# Shaping a nanobody against a RelE/ParE family protein

The starting design was a nanobody (VHH) modelled against a helical surface of a RelE/ParE family plasmid stabilization system protein from Parabacteroides. All structures and binding effects described here were computed, not measured. Residues are numbered sequentially along each chain, not by an antibody scheme.

Target: MRVIWQESVQCDIETAFLEGLARFGEKVAKRFFVHIWDYDSRLAAFPYMGKVECFLSGSSKEYRSLVVHNHYKLIYRVSEEEDTVYVVALWDTRRNPQDMDAGLSDDRE

Starting nanobody: QVQLQESGGGLVQAGGSLRLSCAASGQILSSSYSGWFRQAPGKEREFVALIDRDGSGTYYADSVQGRFTISRDNAETTVYLQMNSLKPEDTAVYYCAALRLTRDSTDPLTFYWGQGTQVTVSS

Predicted structure:
Amino acid sequence: MRVIWQESVQCDIETAFLEGLARFGEKVAKRFFVHIWDYDSRLAAFPYMGKVECFLSGSSKEYRSLVVHNHYKLIYRVSEEEDTVYVVALWDTRRNPQDMDAGLSDDRE
Amino acid sequence: QVQLQESGGGLVQAGGSLRLSCAASGQILSSSYSGWFRQAPGKEREFVALIDRDGSGTYYADSVQGRFTISRDNAETTVYLQMNSLKPEDTAVYYCAALRLTRDSTDPLTFYWGQGTQVTVSS
């Protein structure tokens, strides 16, 4: 299955990388960045590996999540019609889960 | 070929200023970020400052925040580090760097490094 990462997700991964670089140094930040992007091939092979998210409302789309790091999960959906996984958020798990729904408003359209 | 060329290093008294320049060739300044790292003797290389490709986003290590300013001249493909209020602790070899970030899981991150320029801050 094809995997498409929304631009906002790519920006968020880069922001997390820069934060890691400043706080934990080059080696840790590199490992984090490579690790997150490795999910491109994993989701292509196993699009349903993440659990269904129950906190999302007002959408006909089914969102799934994967814990990919201590503080982060990916939010994504599968389109069987397009043979495509859409990665729509990199979510900081230390935040209020109810804020997650507001962050997905652009994808619902 | 990707090449980075630093200039502007030298000896300066504490409280003084220096301006480092990094000229880039090839695709280096089309990279996601460019900027500066430094390495003092016996220490690991540490992050100093980065600027994004269009110059709108800047990032600084806490130790230099408010004293150092990174800037970019897109027309000349040059990155600058203005270092003010220098301290002896800022003594290091300063490396120009460019970071190529891609969406390709096989090669998602590459660092390009200059040769380094010595900055020495005397008390």
């Amino acid at each position: 299955m094809r995997v498409i990462w929304q631009e906002s997700v790519q920006c968020d991964i880069e922001t997390a990388f820069l934060e890691g670089l400043a706080r934990f140094g080059e080696k840790v930040a590199k490992r984090f960045f490579v690790h997150i992007w490795d999910y491109d091939s994993r989701l292509a092979a196993f699009p349903y590996m993440g659990k269904v998210e129950c906190f999302l409302s007002g959408s006909s789309k089914e969102y799934r999540s994967l814990v990919v790091h201590n503080h982060y999960k990916l939010i994504y959906r599968v389109s069987e019609e397009e043979d495509t996984v859409y990665v729509v958020a990199l979510w900081d798990t230390r935040r209020n889960p109810q804020d997650m729904d507001a962050g997905l408003s652009d994808d619902r359209e | 070929q990707v090449q980075l060329q630093e200039s502007g290093g030298g000896l300066v008294q504490a409280g003084g200023s220096l301006r480092l320049s990094c000229a880039a060739s090839g695709q280096i300044l089309s990279s996601s970020y460019s900027g500066w790292f430094r390495q003092a003797p016996g220490k690991e290389r540490e992050f100093v400052a980065l600027i994004d490709r269009d110059g709108s986003g800047t990032y600084y290590a806490d130790s230099v925040q408010g004293r150092f300013t990174i800037s970019r001249d897109n027309a000349e493909t040059t990155v600058y580090l203005q270092m003010n209020s220098l301290k002896p602790e800022d003594t290091a070899v300063y490396y120009c760097a460019a970071l190529r970030l891609t969406r390709d899981s096989t090669d998602p991150l590459t660092f390009y490094w200059g040769q380094g320029t010595q900055v020495t801050v005397s008390s």

The nanobody's CDR3 lay across the target's F17, F33 and W37. Y33 in CDR1 hydrogen-bonded to target E14 and, with Y59 in CDR2, covered target L18. Framework residues F37 and F47 met target L21, while R45 formed a salt bridge with target E26.

Every mutation below was made in the nanobody, starting from the incumbent, the best design up to that point.

## CDR3 and the aromatic patch

P108K replaced a CDR3 proline that rested on target F33, V34 and W37. Predicted affinity was essentially unchanged, and the mutation was dropped. The lysine only grazed F33 and W37, but a new salt bridge between nanobody R53 and target E14 may have compensated.

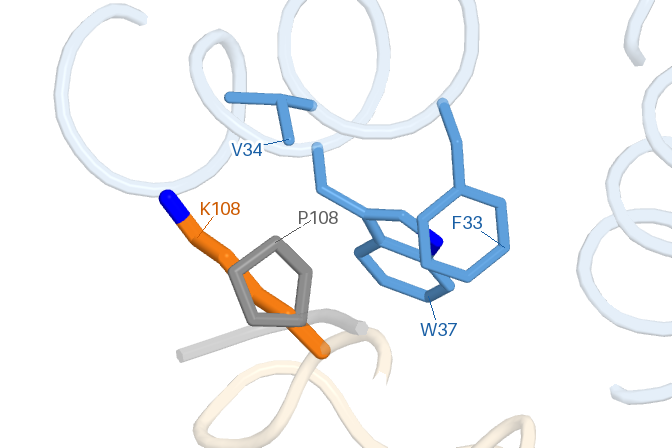
P108K beside target F33, V34 and W37, with the old side chain in gray, the new one in orange and target residues in blue. In every panel, a dashed line is a polar contact in that particular model; the text follows the consensus of the predictions, so the two can differ.

Y59V+T102S altered the tyrosine over target L18 and a CDR3 threonine that brushed target F33 and W37. The variant ranked level with the starting design, which stayed. Valine still met L18 and serine skimmed F33, suggesting that L18 did not require an aromatic partner.

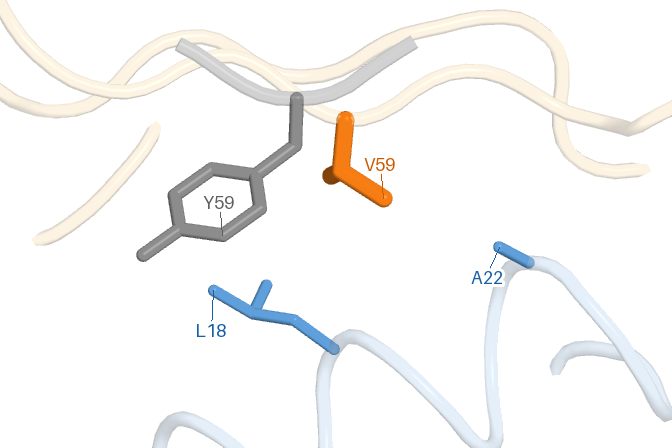
Y59V with target L18 and A22.

In S31R+L101F+F111G, the CDR1 serine had no steady contact, L101 lay against target E14 and F33, and F111 touched target E26. Predicted affinity increased, making this the incumbent. The pose shifted and F101 reached F17 and L18 as well, while R31 and G111 made no lasting contact. Nanobody R53 paired with target E14 and R103 with target D40, although R45 came near the like-charged target K30. Broader hydrophobic coverage and new salt bridges plausibly helped, but no single mutation could be credited.

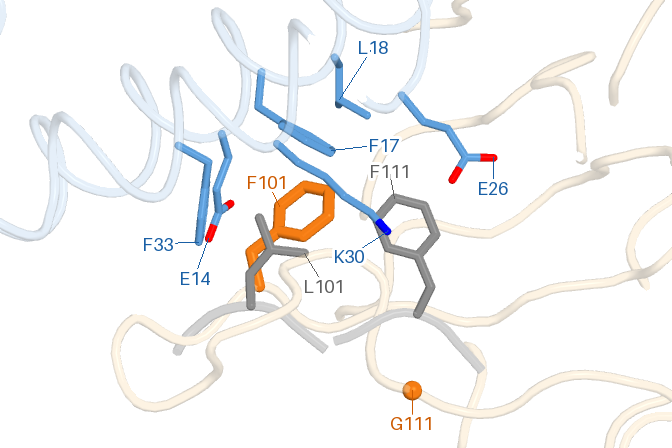
L101F and F111G with target E14, F17, L18, E26, K30 and F33.

L109K put a charge in place of the CDR3 leucine lying against target F17, E26 and K30. The predicted effect was strongly negative, and leucine was retained. The variant could not be placed reliably on the target. A charged amine probably suited neither the nonpolar ring of F17 nor the positive K30.

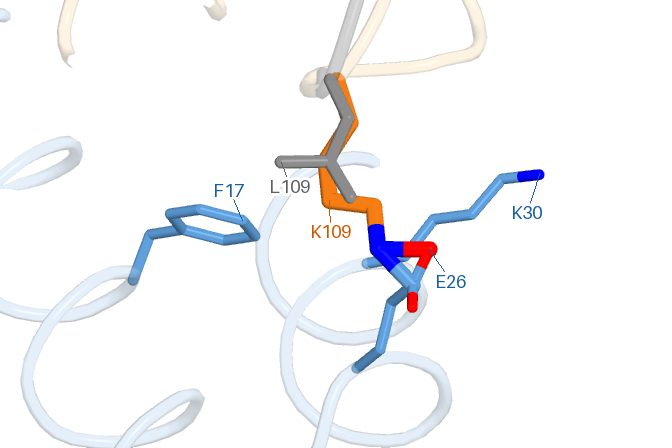
L109K with target F17, E26 and K30.

## CDR2, CDR3 and the acidic residues

Y59F removed the hydroxyl from the tyrosine covering target L18. Computed binding held steady, so the incumbent remained. Phenylalanine kept L18 and also touched target T15, implying that the hydroxyl contributed little.

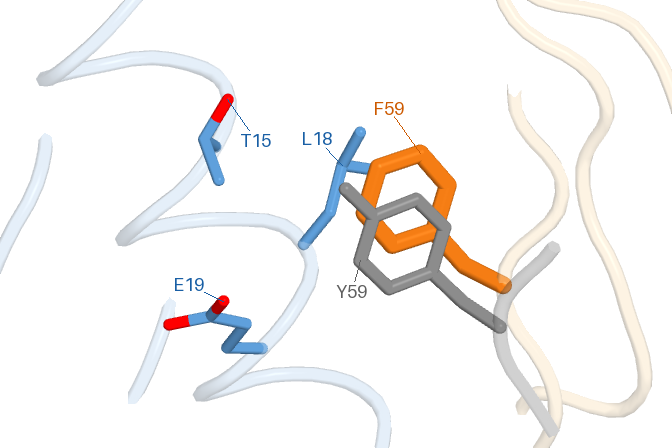
Y59F with target T15, L18 and E19.

T106R lengthened a CDR3 residue that had only fleeting contact with target V34. The predicted effect was neutral, and the mutation was not kept. Arginine merely skirted target F33, V34 and D38, apparently too peripheral to exploit its charge.

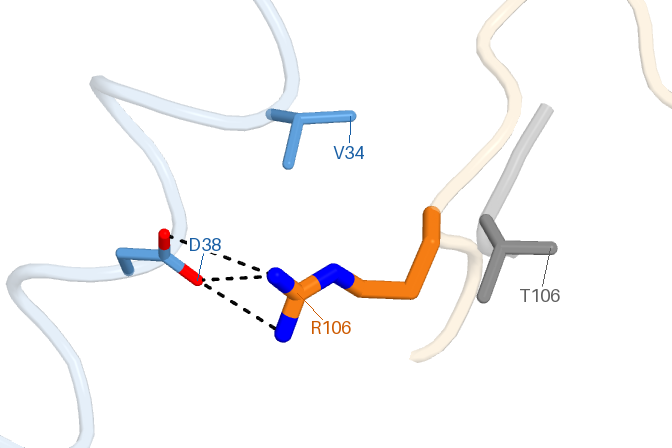
T106R with target V34 and D38.

F101W+R103K changed the ring over target E14, F17, L18 and F33, along with the arginine that touched target W37 and paired with D40. The variant ranked about the same and was set aside. Lysine preserved the arginine's contacts. Tryptophan gained target Q10, I13, W37 and a hydrogen bond to E14 but left F17 and L18, which looked like an even trade.

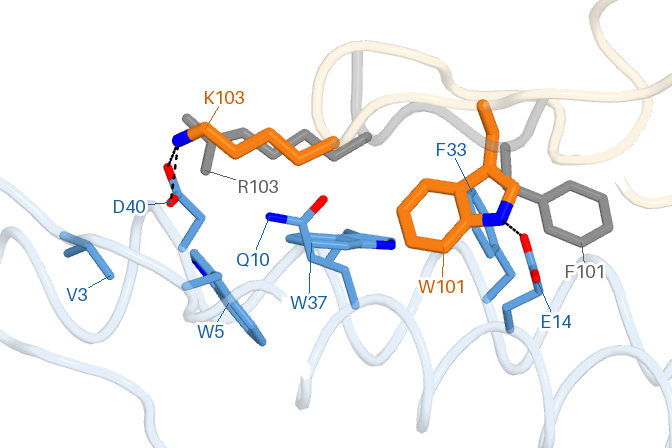
F101W and R103K with target V3, W5, Q10, E14, F33, W37 and D40.

R53K exchanged the CDR2 arginine that paired with target E14. Predicted affinity did not move appreciably, and arginine stayed. Lysine formed the same salt bridge, so either positive group seemed adequate.

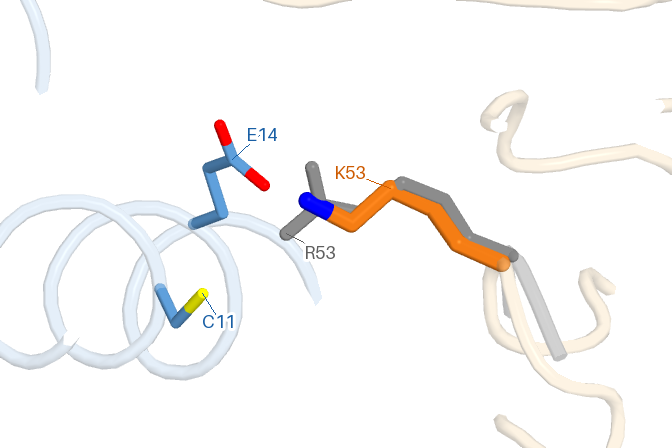
R53K with target C11 and E14.

R103K on its own replaced the arginine beside target W37 and D40. Computed binding was again level, leaving the incumbent in place. Lysine kept both contacts, presumably because it too offers a hydrocarbon stem for the ring and a positive tip for the carboxylate.

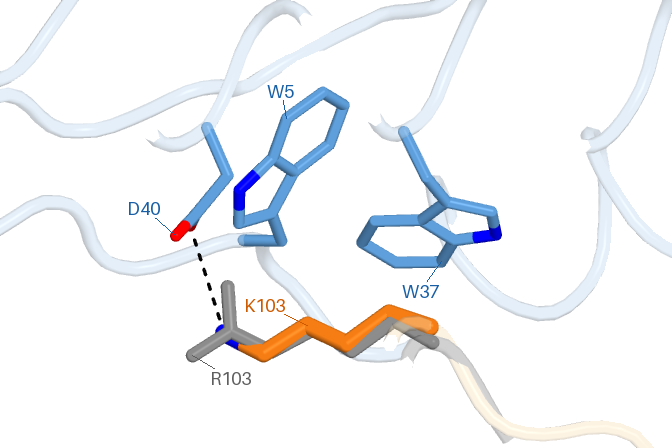
R103K with target W5, W37 and D40.

## The CDR3 rim and its neighbours

T102N changed the threonine at the fringe of target F33. Computed binding went up, and the variant became the incumbent. Asparagine itself still hardly touched F33. Elsewhere, nanobody D62 gained a backbone hydrogen bond with target A22, T106 gained one to K30, and R103 reached F33, while Y33 lost target E14 and F37 lost L21. The benefit was probably indirect, perhaps through the shape of the loop.

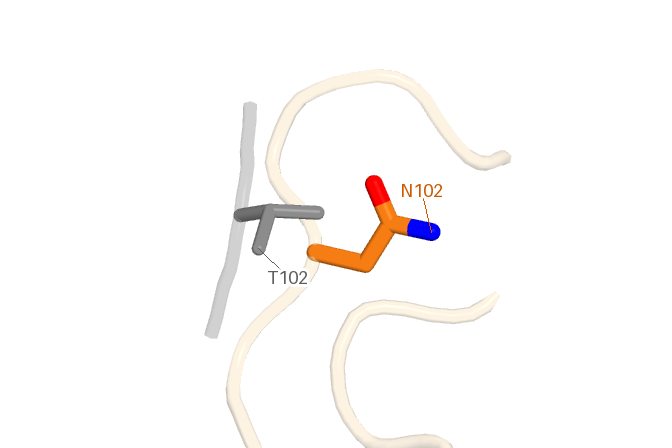
T102N, with no target residue near enough to be drawn.

T106D replaced the threonine whose backbone now hydrogen-bonded to target K30. The predicted effect was negligible, and threonine stayed. Aspartate kept the bond, as is reasonable for a contact made by the main chain.

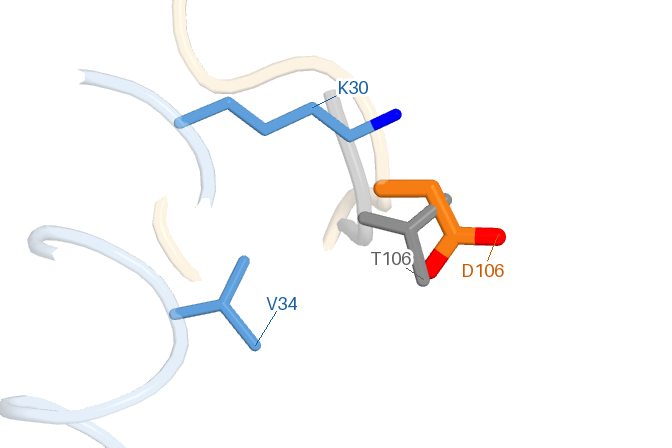
T106D with target K30 and V34.

S56G+T106D+P108R combined that mutation with changes to a noncontacting CDR2 serine and to the proline, now against target F17, K30 and F33. The variant ranked alongside the incumbent and was not adopted. R108 lay against F33 and W37 and paired with target D40, while nanobody R103 turned toward target E7 and Q10. Neither G56 nor D106 held a contact, so gains and losses may have cancelled.

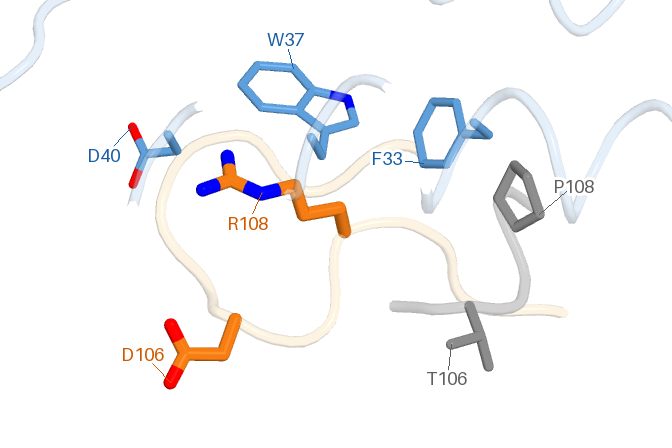
P108R and T106D with target F33, W37 and D40, the old binder laid onto the new pose.

F101R+R103N+P108N replaced the ring over target E14, F17, L18 and F33, the arginine at F33, W37 and D40, and the proline at F17, K30 and F33. Predicted affinity decreased sharply, and the incumbent stood. No dependable binding pose emerged. Stripping nonpolar cover from the aromatic patch while removing a salt bridge was a likely cause, though the individual effects could not be separated.

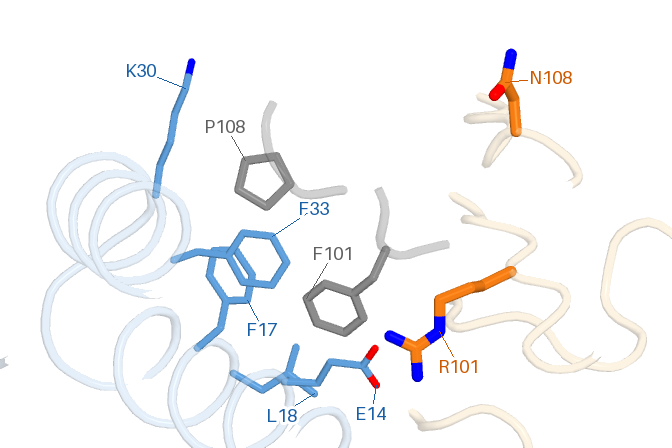
F101R and P108N with target E14, F17, L18, K30 and F33, the variant laid onto the earlier design's pose.

## Around target L18 and K30

Y59K placed a lysine where tyrosine covered target L18. Computed binding went down, so tyrosine was kept. Lysine left L18 for a salt bridge with target E19, and nanobody T106 lost its bond to K30. Since valine and phenylalanine had been tolerated, nonpolar contact here seemed worth more than the ion pair.

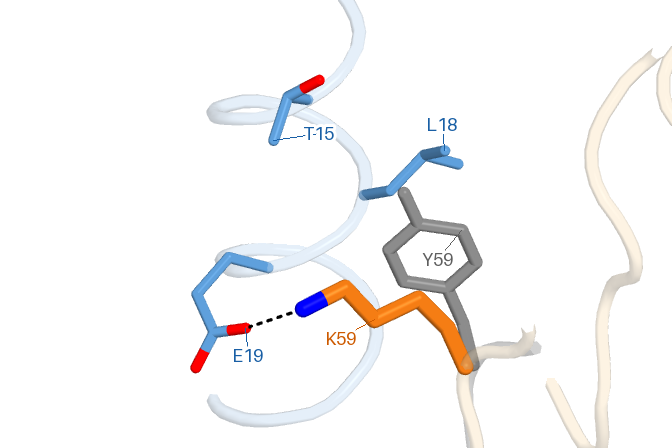
Y59K with target T15, L18 and E19.

Y59W+F101L+T106L altered the tyrosine on target L18, the phenylalanine spanning E14, F17, L18 and F33, and the threonine bonded to K30. Predicted affinity stayed about the same, and the variant was not carried forward. Tryptophan held L18, L101 kept its position's other partners, and L106 made no steady contact. Nanobody D107 gained a salt bridge with K30. In this company, leucine appeared sufficient at 101.

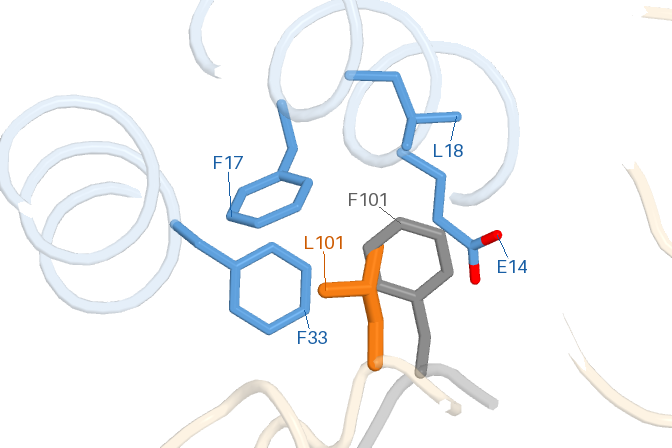
F101L with target E14, F17, L18 and F33.

R53P+Y59F+R103D changed the arginines paired with target E14 and D40, plus the tyrosine on L18. The variant ranked worse and was discarded. F59 kept L18, but P53 and D103 made no stable contact. Because Y59F had been neutral earlier, losing the positive charges was the likelier cause, although proline might also have distorted CDR2.

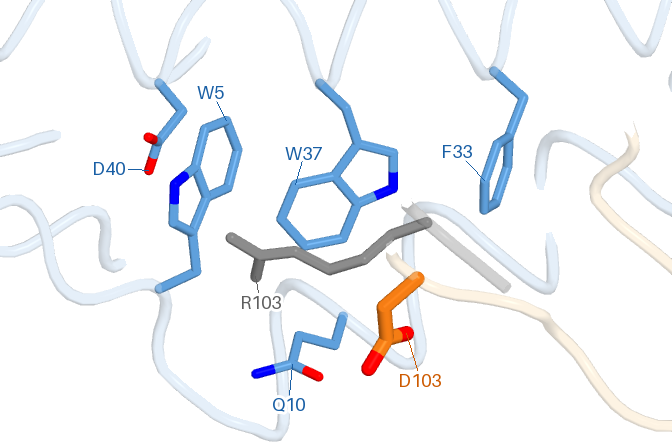
R103D with target W5, Q10, F33, W37 and D40.

P108K+G111F replaced the proline against target F17, K30 and F33 and restored phenylalanine where glycine had no steady contact. The predicted effect was positive, and the variant became the incumbent. The pose shifted, with K108 against F33 and W37 and F111 against K30. Nanobody F37 regained target L21 and R103 paired with target E7, while R53 lost E14. P108K alone had been neutral in the starting design, which already carried F111, so the gain may have depended on the mutations acquired in between.

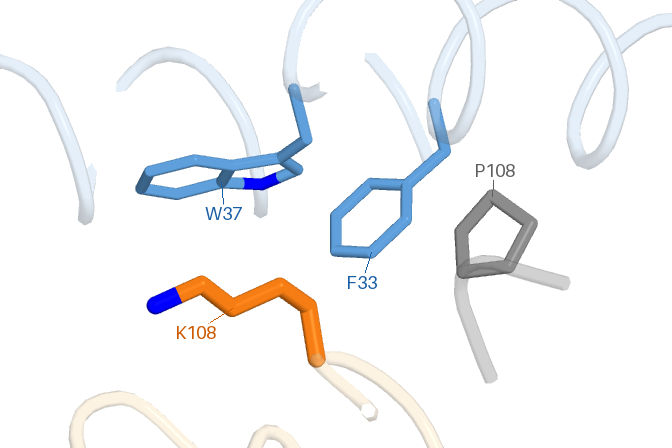
P108K with target F33 and W37, the old binder laid onto the new pose.

## What the target wants from a binder

That variant was the best overall. It differed from the start by S31R+L101F+T102N+P108K, and its predicted binding ranked far better, with a confidently modelled interface.

Final nanobody: QVQLQESGGGLVQAGGSLRLSCAASGQILSRSYSGWFRQAPGKEREFVALIDRDGSGTYYADSVQGRFTISRDNAETTVYLQMNSLKPEDTAVYYCAALRFNRDSTDKLTFYWGQGTQVTVSS

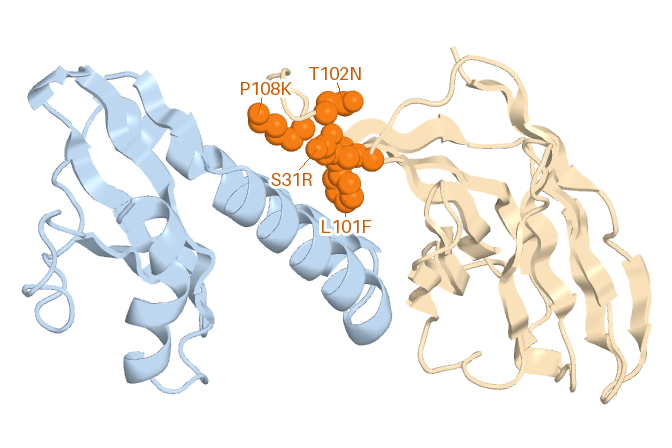
The final complex, with the target in pale blue, the binder in pale orange and side chains that differ from the start as orange spheres.

The predictions favored a hydrophobic centre over target F17, L18, L21 and F33. Nanobody position 101 accepted phenylalanine, leucine or tryptophan, and leucine suited 109. Position 59 accepted varied hydrophobic side chains against L18, supported by Y33, while framework F37 and F47 covered L21.

Around that centre, the predictions favored positive side chains facing the target's acidic residues. In the final model, nanobody R31 paired with E7, R103 with E7 and E14, and R45 with E26. Nanobody E44 supplied the opposite charge for target K27. Lysine could stand in for arginine at 53 and 103. Asparagine was preferred to threonine at 102, K108 with F111 suited the final pose, and 106 was permissive.

The predictions disfavored lysine at 59 or 109, making 101, 103 and 108 charged or polar together as in F101R+R103N+P108N, and removing the positive charges at 53 and 103 at once. Charge appeared to serve best at the rim, where it did not displace hydrophobic cover.